Substitutions in a minibinder against an acyl carrier protein

The target was an acyl carrier protein from Paenibacillaceae.

Target sequence: MIIFEKFKEIFETDIVMVEVGTISNDTVLMDLENWDSMANISLNACLDENYGFTMSANELMSLRVYGDIVEIISKRCSV

Starting binder sequence: TYRRLVAALARAEPLIELLERSGGGGGRAAQRWRFLYRVLSRIAERQRYQPSNEAIDELIDALEARIDEDREELQA

Predicted complex (target, then binder):
Amino acid sequence: MIIFEKFKEIFETDIVMVEVGTISNDTVLMDLENWDSMANISLNACLDENYGFTMSANELMSLRVYGDIVEIISKRCSV
Amino acid sequence: TYRRLVAALARAEPLIELLERSGGGGGRAAQRWRFLYRVLSRIAERQRYQPSNEAIDELIDALEARIDEDREELQA
Repeated sequence: MIIFEKFKEIFETDIVMVEVGTISNDTVLMDLENWDSMANISLNACLDENYGFTMSANELMSLRVYGDIVEIISKRCSV
Repeated sequence: TYRRLVAALARAEPLIELLERSGGGGGRAAQRWRFLYRVLSRIAERQRYQPSNEAIDELIDALEARIDEDREELQA
């Protein structure tokens, strides 16, 4: 299991392809140019690999800001 | 789960190679696919020794749909 700071770098660099340091918990995902179906697949692949869970289609659709992803990881991995 | 993931990756490989040729070898679409391919390859190796996984099967469903969509766009 990796720390949130490392996961955020992966999200920035490899999932949505923005410069490291661009994303905050308040960043609106729909404002990101590359927040699309491929980003969703890549997010789930990374969640499975790093945290051992994935999000359903409904959970993915519910995401509004990056902080929502952090919150879900916190809840799923704190048990 | 394992066999499906390996089959999907095998289907994605020629698509990725075509995107690399079309986008000059460094196109955004090719880069995104190479990243995903690498992560899914590691997951496939793990799944080789694991039971079926419904969550991964759903991910594969989305993957297969995306492969079909991107292939159709290149052929259009």

All structures and binding outcomes described here were predicted by computation, and none was measured.

1. The L5I variant was predicted to bind more weakly than the starting design. Neither side chain, in helix 1, made steady contact with the target, yet the binder's L59 lost its packing against target I41. Any effect was presumably indirect.

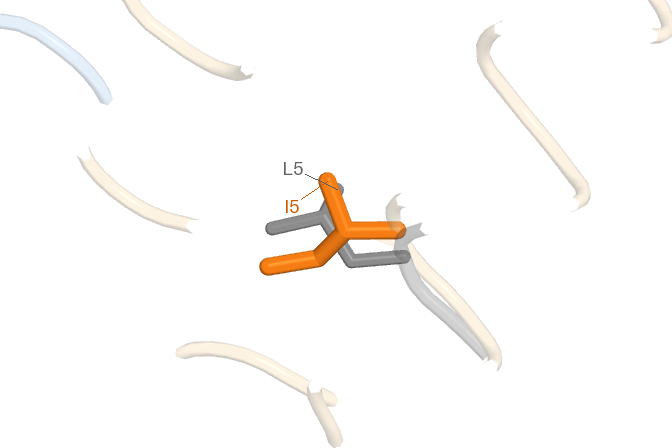
L5I, with no target residue close enough to draw; close-ups show old side chains in gray, new ones in orange and target residues in blue. These views use one predicted model apiece and draw its polar contacts as dashes; the text goes by what most predictions agree on, which may be fewer bonds.

2. Introduced together, A10P+A62Q+R66Q severely compromised predicted affinity, leaving no reliable binding pose. In helix 3, A62 had packed against target I41, while R66 had hydrogen-bonded to target S37 and lain against M38 and I41. A10 had no steady contact, but proline there may have disrupted helix 1.

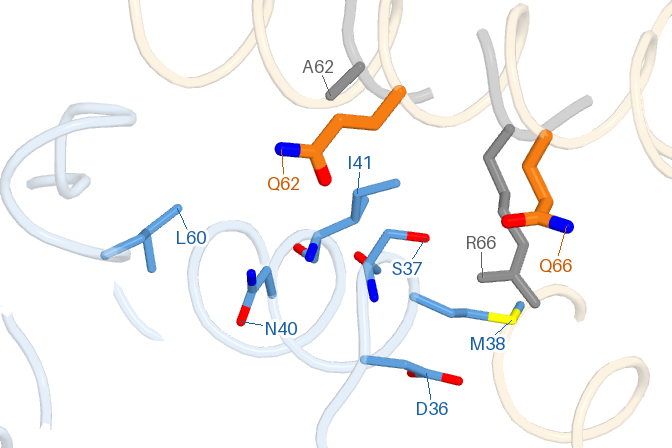
R66Q and A62Q, overlaid on the earlier pose, near target S37, M38 and I41.

3. Relative to the starting design, Q31F+I43H+I56H lowered predicted affinity. F31 still packed against target M17. Both histidines hydrogen-bonded to target D48, but position 43 no longer packed against A45, and the binder's R46 lost its salt bridge to D48. The new hydrogen bonds may have been a poor exchange.

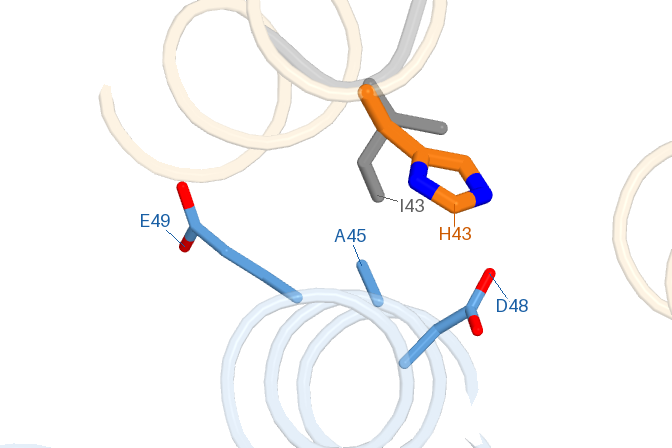
I43H beside target A45, D48 and E49.

4. The F35L+L59F+A62Y mutant was a much weaker binder in the predictions and could not be placed confidently. F35, in helix 2, had rested on target I10, D14 and C46, and L59 on I41, N44 and A45. Losing that ring, or crowding target I41 with two new ones, could have been responsible.

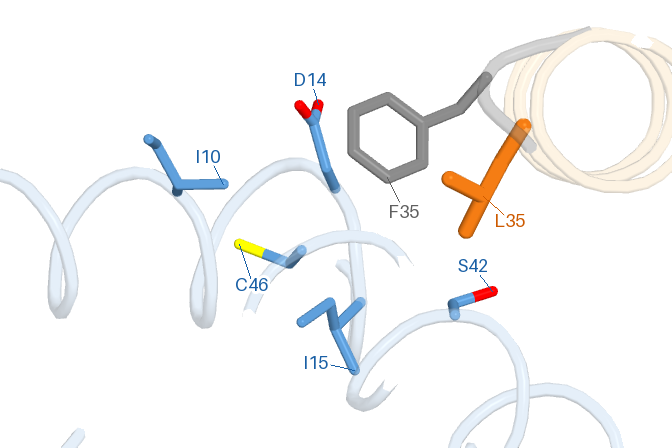
F35L beside target I10, D14, I15, S42 and C46.

5. With R28Q+Q31R+A62D, computed affinity was heavily compromised and the pose became uncertain. R28 and Q31 had both packed against target M17. The aspartate introduced a charge where alanine had met the nonpolar target I41, although its contribution could not be separated from the others.

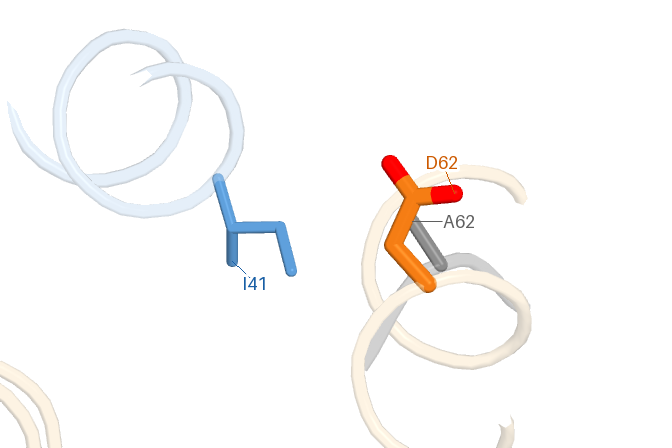
A62D, overlaid on the earlier pose, beside target I41.

6. R66F alone sharply lowered predicted affinity, and no dependable pose emerged. A rigid phenyl ring cannot reproduce arginine's hydrogen bond to target S37, and it may also have fitted poorly against M38 and I41.

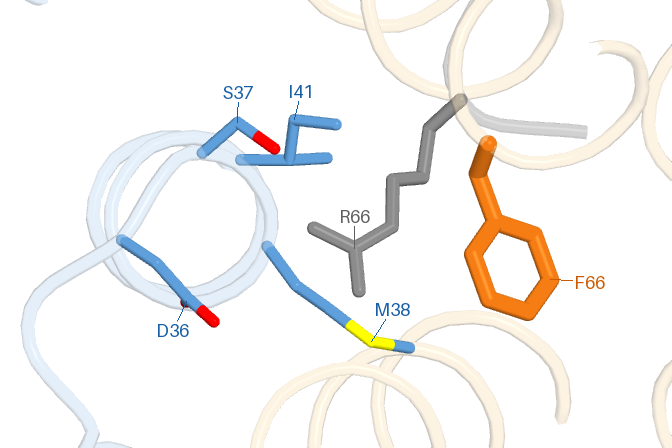
R66F, overlaid on the earlier pose, near target D36, S37, M38 and I41.

7. The G25P+E54P+L63V mutant was predicted to be a stronger binder and became the current lead. Neither proline made steady target contact, V63 only grazed target I41 as leucine had, and the binder's L36 lost contact with target S42. The contacts did not explain the gain, though the prolines might have usefully stiffened the backbone in helices 2 and 3.

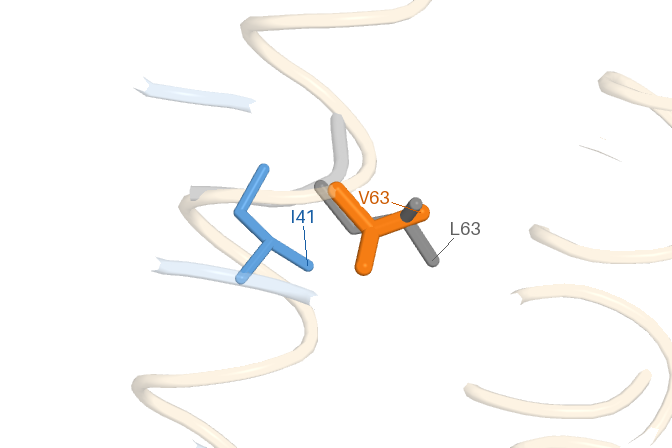
L63V beside target I41.

8. Introduced into the current lead, T1S improved modelled affinity and was carried forward. This terminal residue had no steady target contact before or after losing its methyl group, so the interface offered no explanation.

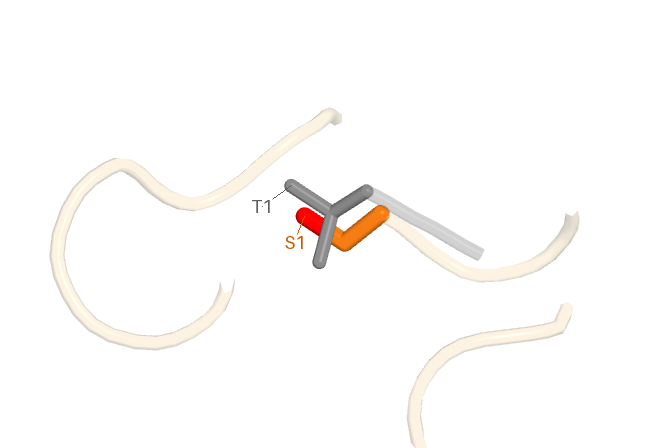
T1S, with no target residue close enough to draw.

9. With the current lead as the baseline, L36Y greatly lowered predicted affinity and left the pose unresolved. L36 had packed from helix 2 against target M38 and I41. This nonpolar patch probably suited leucine better than a larger ring ending in a hydroxyl group.

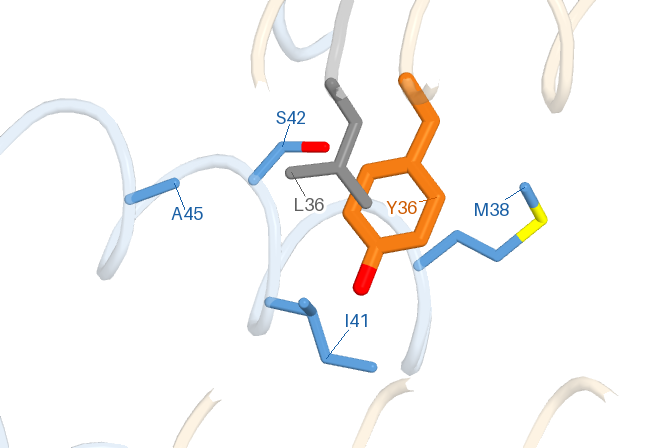
L36Y beside target M38, I41, S42 and A45.

10. The A7P+R42K+L74V mutant differed little from the current lead in predicted binding and was not retained. K42 still lay against target E49 but lacked arginine's salt bridge, while positions 7 and 74 remained without steady contacts. That salt bridge appeared dispensable in this combination.

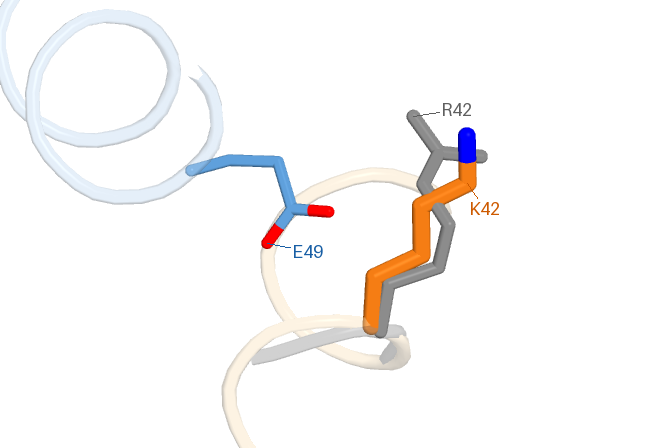
R42K beside target E49.

11. The combination V39E+A62D+R66H compromised computed affinity. V39, in helix 2, had packed against target A45, C46 and E49, whereas glutamate scarcely reached them, and the binder's R42 lost its salt bridge to E49. D62 and H66 preserved their predecessors' contacts. Repulsion between the new glutamate and target E49 was one plausible cause.

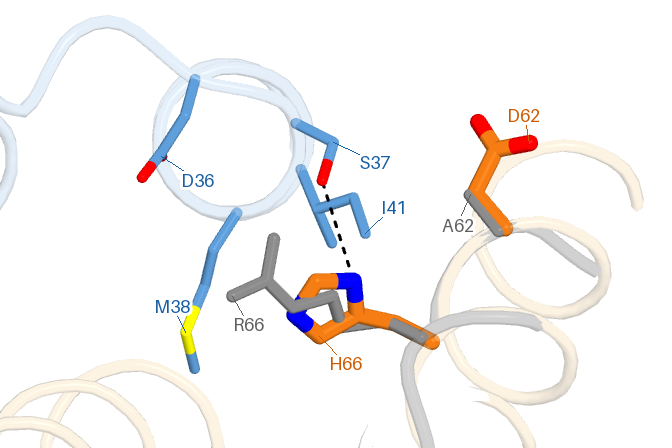
R66H and A62D near target D36, S37, M38 and I41.

12. R46K kept predicted affinity near baseline and was not adopted. Arginine's salt bridge to target D48 gave way to a hydrogen bond from lysine to the backbone of target E49. This acidic part of the target seemed to accommodate either basic side chain.

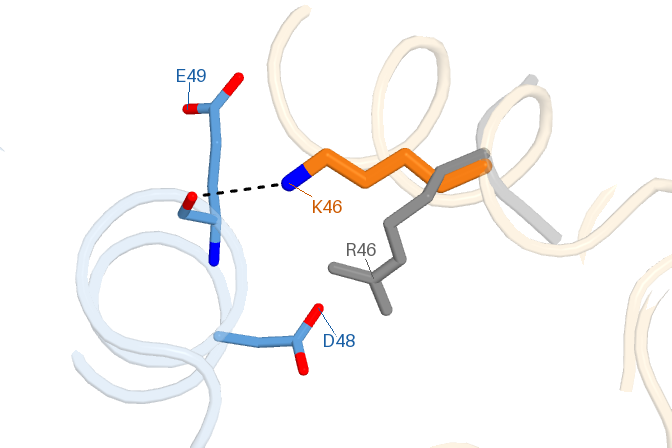
R46K beside target D48 and E49.

13. The A76N variant was expected to bind about as well as the current lead, which remained in place. Neither side chain at the binder's C-terminus engaged the target steadily, consistent with the neutral result.

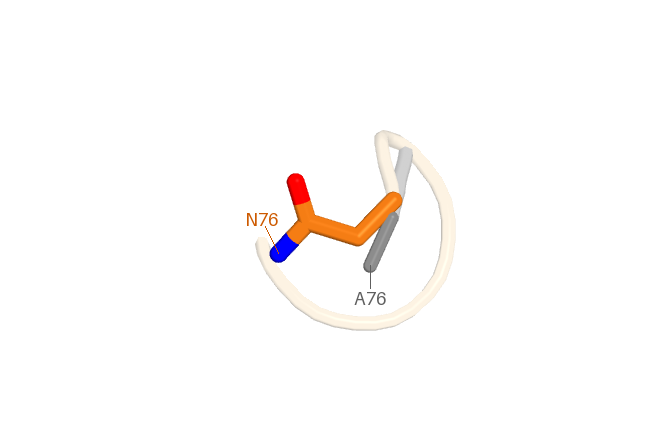
A76N, with no target residue close enough to draw.

14. Introducing V39Q+V63I+R66E severely compromised predicted affinity. Q39 kept contact with target C46 but lost A45 and E49, and the binder's I56 and L59 parted from target D48 and A45, respectively. I63 packed against target I41, and E66 retained arginine's contacts. A polar residue at 39 again accompanied a decline, although an acid at 66 may also have suited this acidic target poorly.

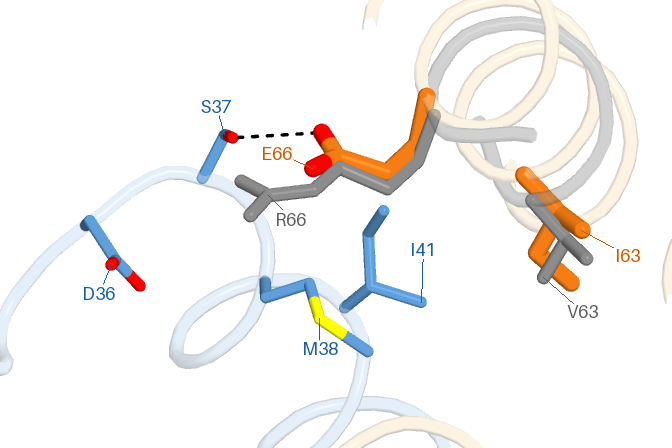
R66E and V63I near target D36, S37, M38 and I41.

15. On its own, R66Q held modelled affinity at about baseline and was not kept. Glutamine preserved the hydrogen bond to target S37 and the packing on M38 and I41, suggesting that positive charge was unnecessary here. This cast suspicion on A10P or A62Q in mutant 2, although the background had since changed.

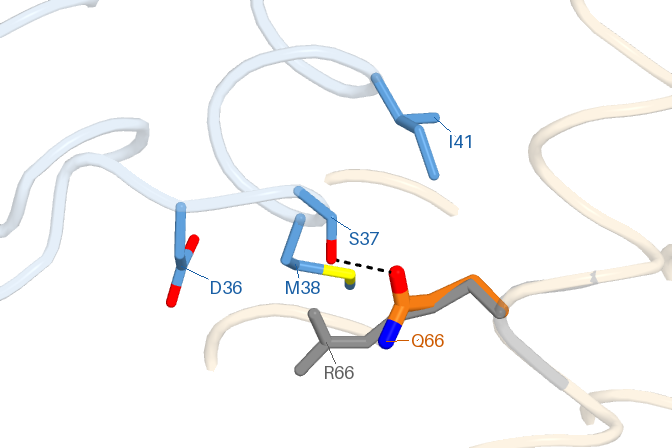
R66Q near target D36, S37, M38 and I41.

16. The R28K variant was essentially indistinguishable from the current lead in predicted binding and did not replace it. Lysine maintained the packing against target M17, probably through its similar aliphatic stem, and added a hydrogen bond to target N34 that brought no evident benefit.

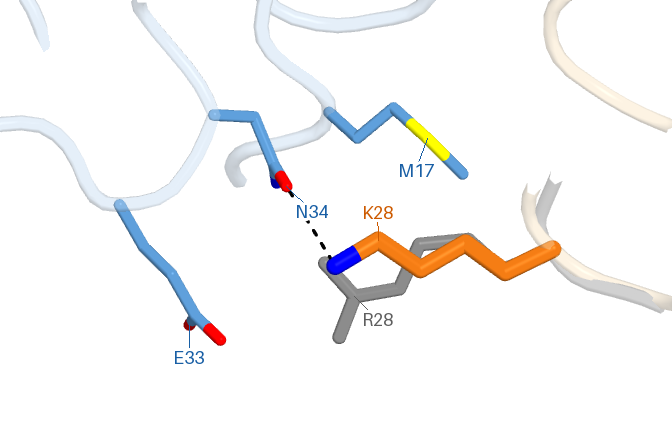
R28K beside target M17, E33 and N34.

17. With A55V+L59I+R66A, computed affinity was compromised. V55 and I59 both packed against target T54, but position 59 gave up A45, and the binder's I43 and I56 lost D48. A66 could not hydrogen-bond to target S37 and only brushed I41. Weakened contacts along helix 3 probably outweighed the new packing.

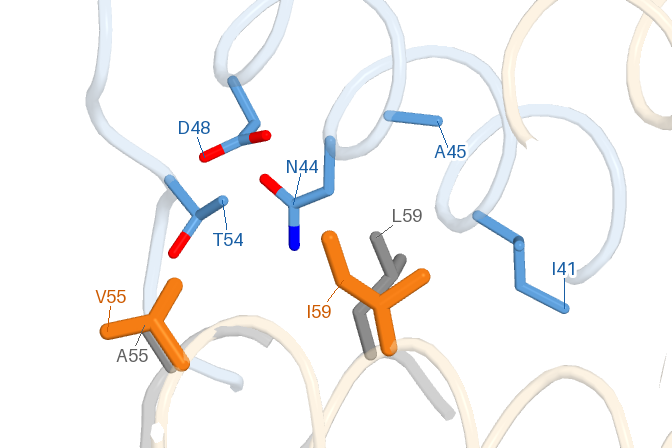
L59I and A55V near target I41, N44, A45, D48 and T54.

18. Against the current lead, R66K left predicted affinity roughly unchanged and was not carried forward. Like arginine and glutamine, lysine offered a flexible stem to target M38 and I41 and a polar tip to S37, which likely explained its tolerance.

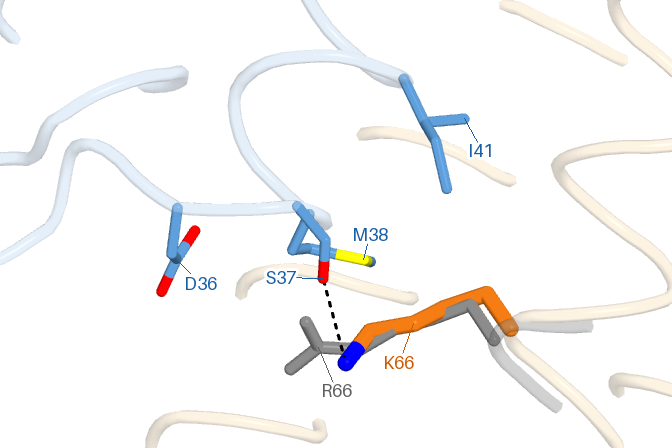
R66K near target D36, S37, M38 and I41.

The best design was mutant 8, which carried T1S+G25P+E54P+L63V. It had a confidently modelled interface and was predicted to bind far better than the starting design, although none of its substitutions added a steady target contact.

Final binder sequence: SYRRLVAALARAEPLIELLERSGGPGGRAAQRWRFLYRVLSRIAERQRYQPSNPAIDELIDAVEARIDEDREELQA

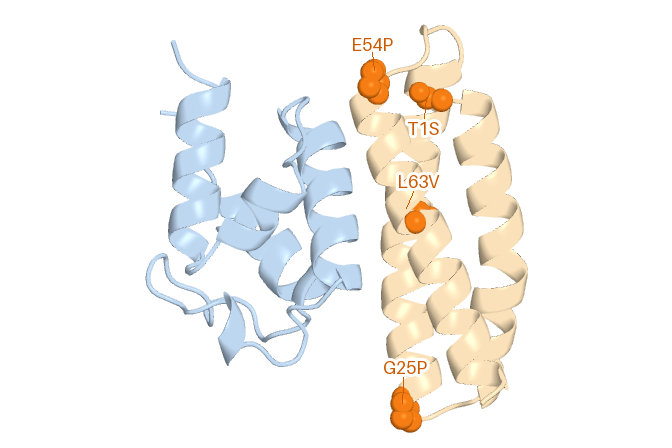
The final complex, with the target in pale blue, the binder in pale orange and side chains that differ from the start as orange spheres.

The predictions favored keeping the nonpolar face of helix 2: binder L36 on target M38 and I41, F35 on I10, D14 and C46, V39 on A45, C46 and E49, and I43 on A45 and D48. In helix 3, they were consistent with keeping L59 on target A45 and the small A62 on I41. Of these positions, only 36 was tested alone. Binder R32 and W33 also met target M38, and R32 formed a salt bridge to D36, but neither was varied.

At binder position 66, the predictions favored a flexible polar side chain (arginine, lysine or glutamine) able to reach target S37 while lying across M38 and I41. Arginine or lysine served at 28, beside target M17, and at 42 and 46, facing the acidic D48 and E49. The clearest choices to avoid were tyrosine at 36 and phenylalanine at 66. Polar or acidic residues at 39, and larger or charged ones at 62, also appeared unfavorable, though only in combinations.